The target is a glyoxalase/bleomycin resistance protein/dioxygenase superfamily protein from Companilactobacillus: MIYVDDVDMSVEFWTEEFGANVVARQTLNGGYQNVIVGISSEVELSIFPRDYIRIYSPEVAENVPSLMFFSNDFDKLHDELISAGEITEVNGVLTFNFQDPEGNYFVVAKAE

The starting binder is a nanobody, numbered sequentially rather than by an antibody scheme: EVQLVESGGGLVQAGGSLRLSCVASGIDVRISSMAWYRQPPGNERDWVATIFGKYTSYADSVKGRFTVSRDNAKNTLYLQMNSLEPEDTATYYCWDMGRRIWGQGTLVTVSS

Structure prediction before any mutation:
């Protein structure tokens, strides 16, 4: 899960820049919604409004994600992500990092 | 070393306008997730606006009145504040969301 101040902006980033697809919108208590985006056929990212989390699950509201994505589209993502860092090699695997609009850092690793 | 230096605060009459500046060093504002926050007297810091690449987002209380922007050549963020109200009185902070670095703040006072 990730927690964001603006769900619509985050969804636009993940769909337009990372190539994710909207899988579902879910109704939450208090009139809030979360959005699920598909990163791959097996991997989904659930995007929650931080205001909802502060009300209903305050103990986790300030948690940050720590995620690595293995991608067959490594070079394309590196070219397209606005915040993509320099490509480095760790233990024979090419990687780079990027930020989402919340300033969370993520890593992309090249799939074989 | 990353530094954020705000300026442009001052005393303004209700209905007036101000433009705040945040000069950054040690980071590249073009590719960073950056935000403006404000702290009203005796209150907690509140999110105002975020800018990341082409993406912008605003708190409901400032939508339509405030505009965040940046000048990549000067490595500077701006907050254009229009139609100011006494409740906009606060110390305004520039924030690097990914590195979690605050500027020193600039005081805005809106008189009735």
């Amino acid at each position: 899960m990730i927690y964001v101040d603006d769900v619509d902006m985050s969804v636009e980033f993940w769909t337009e820049e990372f190539g994710a697809n909207v899988v579902a919108r879910q109704t939450l208590n208090g009139g809030y919604q979360n959005v699920i985006v598909g990163i791959s056929s097996e991997v989904e990212l659930s995007i929650f409004p931080r205001d909802y989390i502060r009300i209903y699950s305050p103990e986790v509201a300030e948690n940050v994600p720590s995620l690595m994505f293995f991608s067959n589209d490594f070079d394309k993502l590196h070219d397209e992500l606005i915040s993509a860092g320099e490509i480095t090699e760790v233990n024979g695997v090419l990687t780079f990092n990027f930020q989402d609009p919340e300033g969370n850092y993520f890593v992309v690793a090249k799939a074989e | 070393e990353v530094q954020l230096v705000e300026s442009g605060g001052g005393l303004v009459q209700a209905g007036g306008s101000l433009r705040l500046s945040c000069v950054a060093s040690g980071i590249d504002v073009r590719i960073s997730s950056m935000a403006w926050y404000r702290q009203p007297p005796g209150n907690e810091r509140d999110w105002v606006a975020t800018i990341f690449g082409k993406y912008t987002s605003y708190a409901d209380s400032v939508k339509g009145r405030f505009t965040v922007s940046r000048d990549n050549a000067k490595n500077t963020l701006y907050l254009q504040m229009n139609s100011l109200e006494p409740e906009d009185t606060a110390t305004y902070y520039c924030w690097d969301m990914g590195r979690r670095i605050w500027g020193q703040g600039t005081l805005v006072t809106v008189s009735s």

The target site combines acidic residues (Asp6, Glu12, Glu16, Glu17, Glu102) with nonpolar ones (Met9, Phe13, Ile82, Pro101). In the binder's CDR2, Phe52 sits among target Phe13, Ile82, Ser83 and residues 99 to 101, while Tyr55 lies along the helix bearing target Met9 and Glu17. Binder Ser33 in CDR1 and Met97 in CDR3 meet the stretch from target Gln99 to Glu102. All structures and outcomes here are computed, and none comes from an assay.

Ser57Gly is predicted to be helpful and becomes the best design so far. The CDR2 serine hydrogen-bonds to target Asp6 and rests against it and Met9, whereas glycine only grazes them. Binder Trp47, Ser33 and Tyr55 gain packing against target Asp6, Pro101 and Glu16 respectively, although Ser33 loses its backbone hydrogen bond to target Gln99 and binder Lys54 its salt bridge to target Glu17. Removing the side chain may let the surrounding surfaces settle closer.

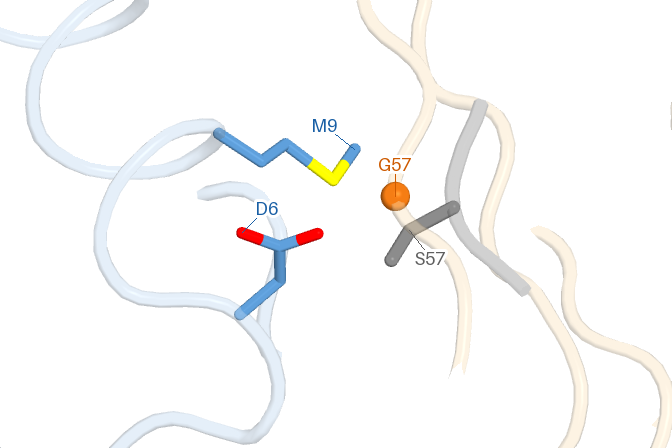
Ser57Gly, with the old side chain in gray, the new residue in orange, and target Asp6 and Met9 in blue. These views use one predicted model apiece and draw its polar contacts as dashes; only those that persist from model to model count as bonds in the text.

Phe52Tyr leaves predicted affinity about unchanged and is not kept. The ring retains its neighbors, and the hydroxyl adds hydrogen bonds to target Ser83 and the Gln99 backbone. These may only repay the cost of taking the hydroxyl out of water.

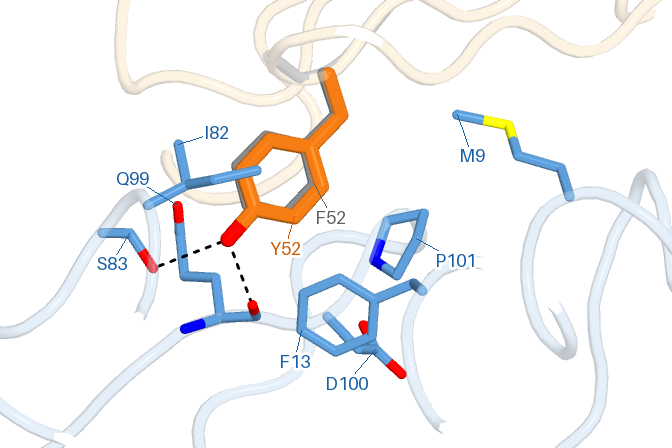
Phe52Tyr among target Phe13, Ile82, Ser83, Gln99 and Pro101.

Ile31Val/Thr50Ile/Tyr55His is computed to be highly unfavorable. In the best design so far, binder Ile31 in CDR1 touches target Ile82, binder Thr50 in CDR2 touches target Met9, and Tyr55 covers the helix, hydrogen-bonding to target Glu16 and Glu17. The mutant cannot be placed reliably, so its contacts are unknown and no single mutation can be blamed.

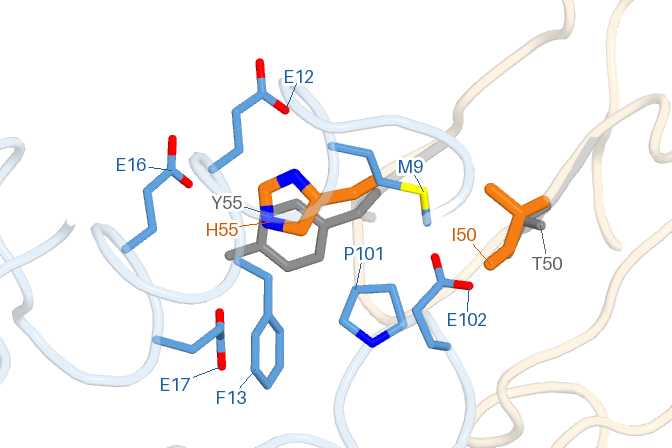
Tyr55His and Thr50Ile, laid onto the earlier pose, near target Met9, Phe13, Glu16 and Glu17.

With Ser33Asp/Gly53Pro/Lys54Thr, predicted affinity falls sharply, and again no dependable binding geometry emerges. Ser33 normally hydrogen-bonds to the backbone of target Pro101, Gly53 brushes target Ile82, and Lys54 pairs with target Glu16. A more negative binder probably suits this acidic site poorly, and proline could distort CDR2, but the effects cannot be separated.

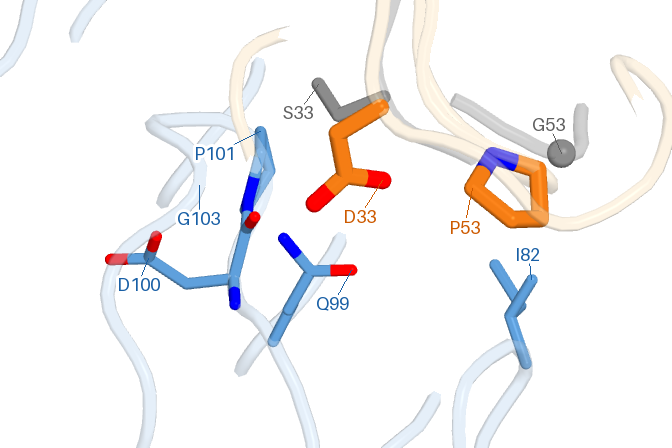
Ser33Asp and Gly53Pro, laid onto the earlier pose, near target Ile82, Gln99, Asp100 and Pro101.

Phe52Tyr/Gly53His/Gly98Ser is computed to be favorable, and all three mutations are carried forward with Gly57. Tyr52 again bonds to target Ser83 and the Gln99 backbone. Where the glycines made only glancing contact, His53 now leans on target Ile82, and Ser98 in CDR3 hydrogen-bonds to target Gln99 while fitting against Gly103 and Tyr105. Binder Tyr55 loses touch with target Ile82. Since Phe52Tyr alone is neutral, the gain probably involves one or both glycine replacements, perhaps acting with the tyrosine.

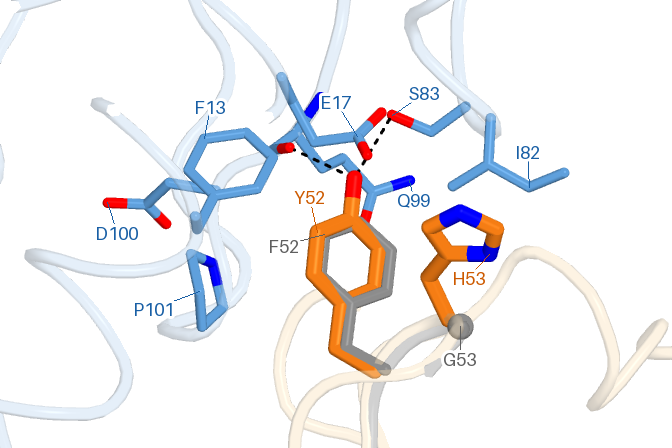
Phe52Tyr and Gly53His beside target Glu17, Ile82, Ser83 and Gln99.

Tyr55Asn is predicted to be very harmful. The tyrosine spans target Met9, Glu12, Phe13, Glu16 and Glu17 and hydrogen-bonds to Glu17, while the mutant has no trustworthy placement. Asparagine can form hydrogen bonds too, but presumably lacks the reach and broad face needed to cover this helix.

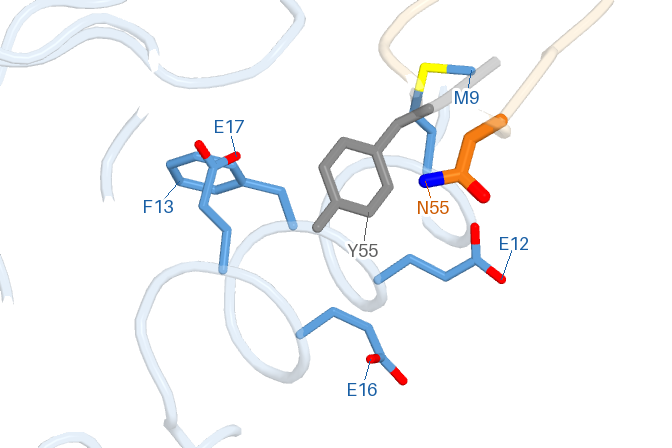
Tyr55Asn with target Met9, Glu12, Phe13, Glu16 and Glu17.

Met97Tyr makes predicted affinity fall steeply. Like methionine, the tyrosine lies against target Glu102, and both it and binder Tyr37 gain hydrogen bonds to target Asp5. However, binder Ile31 and Tyr52 lose target Ile82, and Tyr52 loses its bond to target Ser83. Accommodating the rigid ring seems to cost more elsewhere than it gains locally.

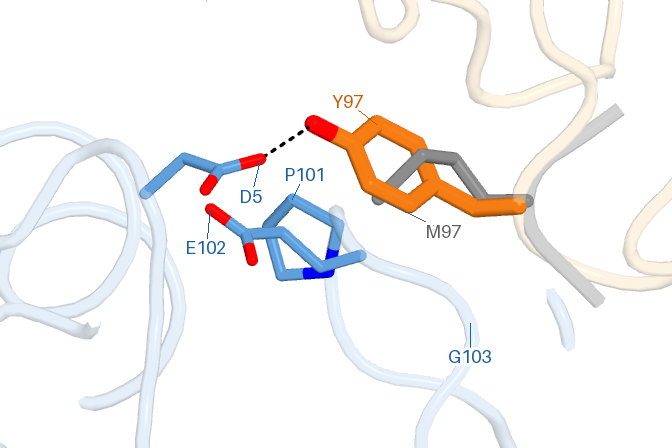
Met97Tyr near target Asp5, Pro101, Glu102 and Gly103.

Ser33Arg is computed to be strongly unfavorable. The serine's close fit with target Pro101 gives way to hydrogen bonds with target Gln99 and the Asp100 backbone, plus packing against Gln99 and Gly103. Binder Lys63 also gains a salt bridge to target Asp6. Yet binder Ile31 and Tyr52 leave target Ile82, and Tyr52 also leaves target Phe13, suggesting that the long arginine disrupts the nonpolar center of the interface.

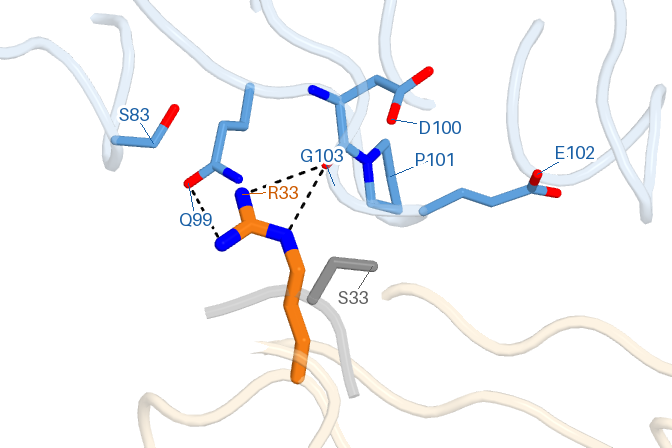
Ser33Arg beside target Gln99, Asp100, Pro101 and Gly103.

For Tyr52Val, predicted affinity falls a long way, and the binder's position becomes uncertain. A short, branched valine probably cannot span target Phe13, Ile82 and Pro101 as either aromatic ring does. The missing hydroxyl is a less likely cause, since phenylalanine serves about as well as tyrosine in the earlier comparison.

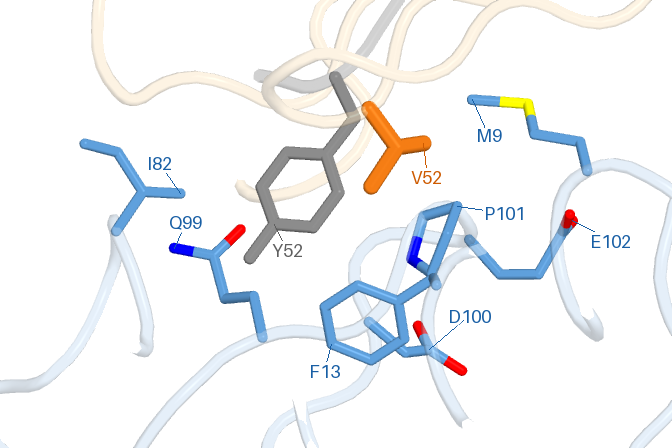
Tyr52Val, laid onto the earlier pose, among target Phe13, Ile82, Gln99 and Pro101.

Ser98Asp is predicted to be severely harmful, leaving no credible model of the complex. The serine bonds to target Gln99 close against Gly103 and Tyr105. Aspartate would put a larger, charged group there, unable to donate a side-chain hydrogen bond and perhaps repelled by the acidic surroundings.

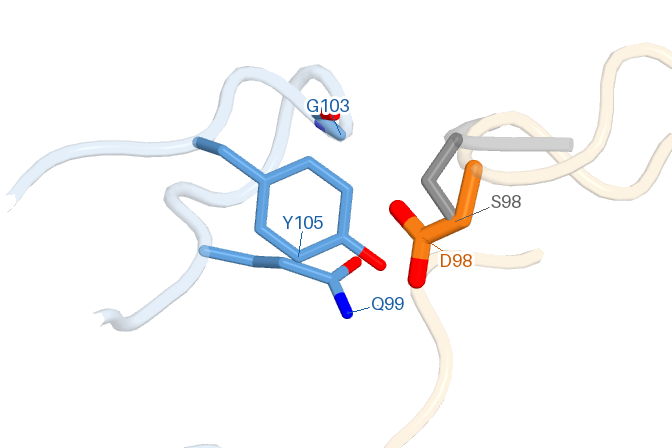
Ser98Asp, laid onto the earlier pose, with target Gln99, Gly103 and Tyr105.

With Ile51Phe, predicted affinity rises, and this mutant becomes the best design so far. Both the old and the new CDR2 residue make only marginal contact with target Met9, so the contacts do not explain the gain.

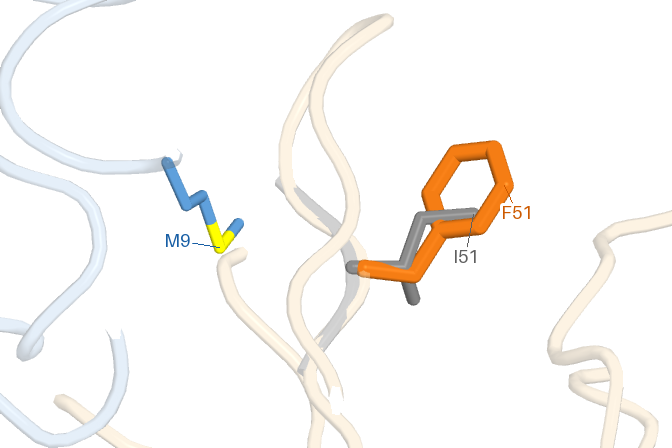
Ile51Phe near target Met9.

Tyr55Asp/Met97Tyr/Ser98Gln is computed to be very unfavorable. Asp55 replaces the ring on the helix with a negative charge near target Glu12, Tyr97 stays against target Glu102, and Gln98 scarcely meets target Gln99, losing the serine's hydrogen bond. The binder shifts, with Tyr52 trading target Phe13 for Met9 and Glu17, while binder Ile31 and Ser33 lose packing. Charge repulsion plausibly contributes, but Met97Tyr is already predicted to be harmful alone.

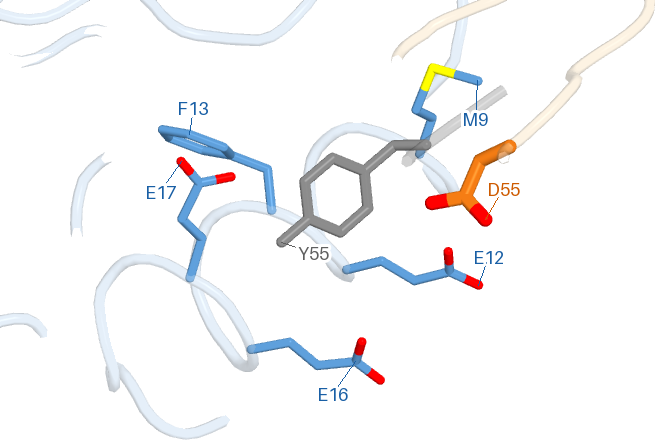
Tyr55Asp with target Met9, Glu12, Phe13, Glu16 and Glu17.

Tyr52Glu is predicted to be highly harmful, and the mutant finds no convincing position on the target. Glutamate removes the ring from between target Phe13, Ile82 and Pro101 and would bring a like charge toward target Asp100. As with valine, the result suggests a need for aromatic bulk.

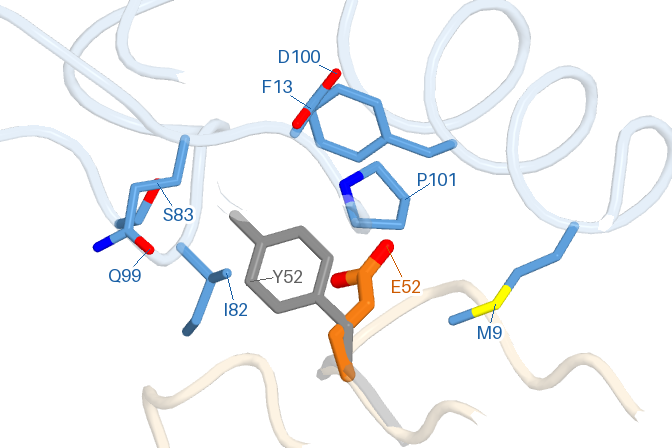
Tyr52Glu, laid onto the earlier pose, among target Phe13, Ile82, Asp100 and Pro101.

Met97Lys is predicted to be harmless, but brings no clear gain and is not kept. Lysine preserves the packing against target Glu102 and adds salt bridges to it and Asp5, while binder Tyr55 loses contact with target Glu16. A flexible chain seems to fit where tyrosine does not, and the cost of desolvating the charges may offset their attraction.

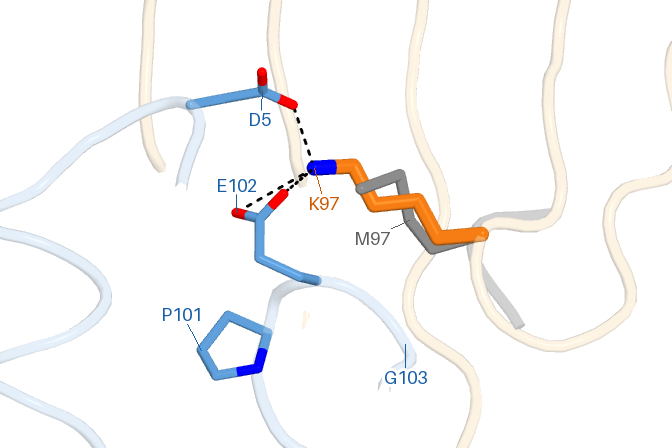
Met97Lys near target Asp5, Pro101, Glu102 and Gly103.

With Ile31Tyr/His53Leu/Ser98Thr, predicted affinity falls. Binder positions 31 and 53 still touch target Ile82, but leucine lacks the hydrogen bond to target Glu17 that His53 makes in the best design so far. Thr98 keeps the bond to target Gln99 and contact with Tyr105, but loses Gly103. Packing also disappears between binder Ser33 and target Pro101, and between binder Tyr52 and target Ile82. Any of these losses could contribute.

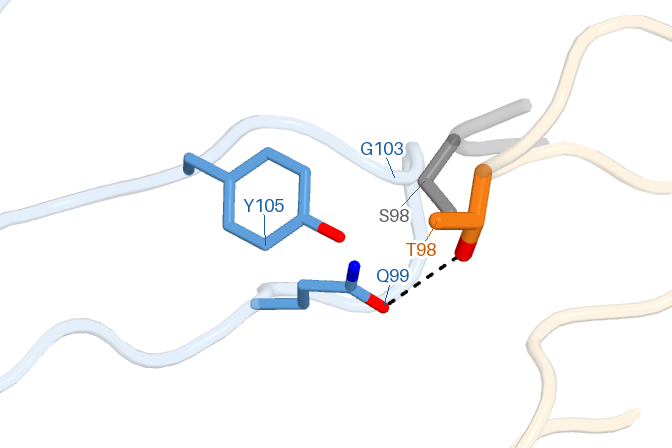
Ser98Thr with target Gln99, Gly103 and Tyr105.

Tyr58Phe is computed to be about neutral and is not adopted. This CDR2 residue hydrogen-bonds to target Asp6 through its backbone in both versions, which probably explains why the hydroxyl is dispensable.

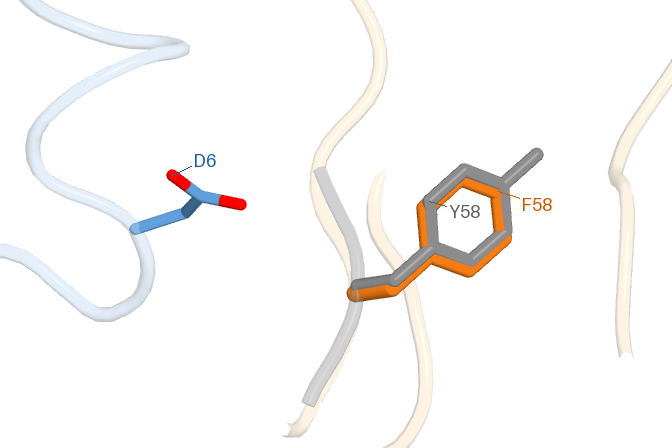
Tyr58Phe beside target Asp6.

The best design overall carries Ile51Phe/Phe52Tyr/Gly53His/Ser57Gly/Gly98Ser. It is predicted to bind far better than the starting nanobody, and its interface is modelled with confidence.

Its sequence is: EVQLVESGGGLVQAGGSLRLSCVASGIDVRISSMAWYRQPPGNERDWVATFYHKYTGYADSVKGRFTVSRDNAKNTLYLQMNSLEPEDTATYYCWDMSRRIWGQGTLVTVSS

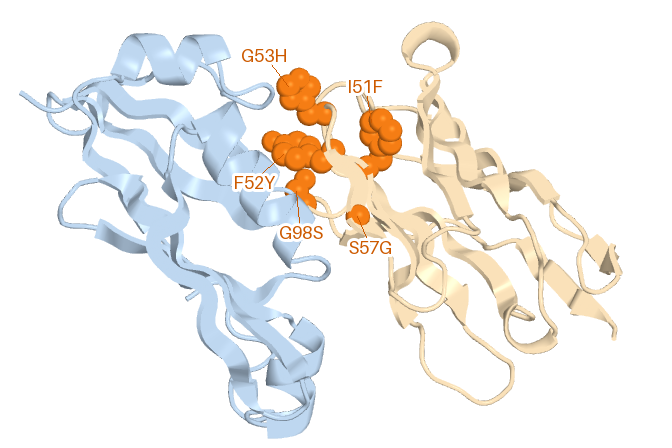
The final complex, with the target in pale blue, the binder in pale orange, and side chains that differ from the start as orange spheres.

The predictions favor a binder anchored by aromatic residues in CDR2: tyrosine or phenylalanine at 52, among target Phe13, Ile82 and Pro101, and tyrosine at 55, across the helix. Around these they favor small polar side chains, with Ser33 at target Pro101 and Ser98 at target Gln99, along with glycine at 57 and, for unclear reasons, phenylalanine at 51. Binder position 97 accepts flexible methionine or lysine, and 58 accepts tyrosine or phenylalanine. Binder Ile31 and His53 against target Ile82, and binder Lys54 opposite target Glu16, appear worth keeping, though none is tested alone.

The predictions disfavor short or acidic replacements for the aromatic anchors, aspartate at 98, arginine at 33 and tyrosine at 97. They also argue against adding hydrogen bonds or salt bridges at the expense of packing against target Phe13 and Ile82.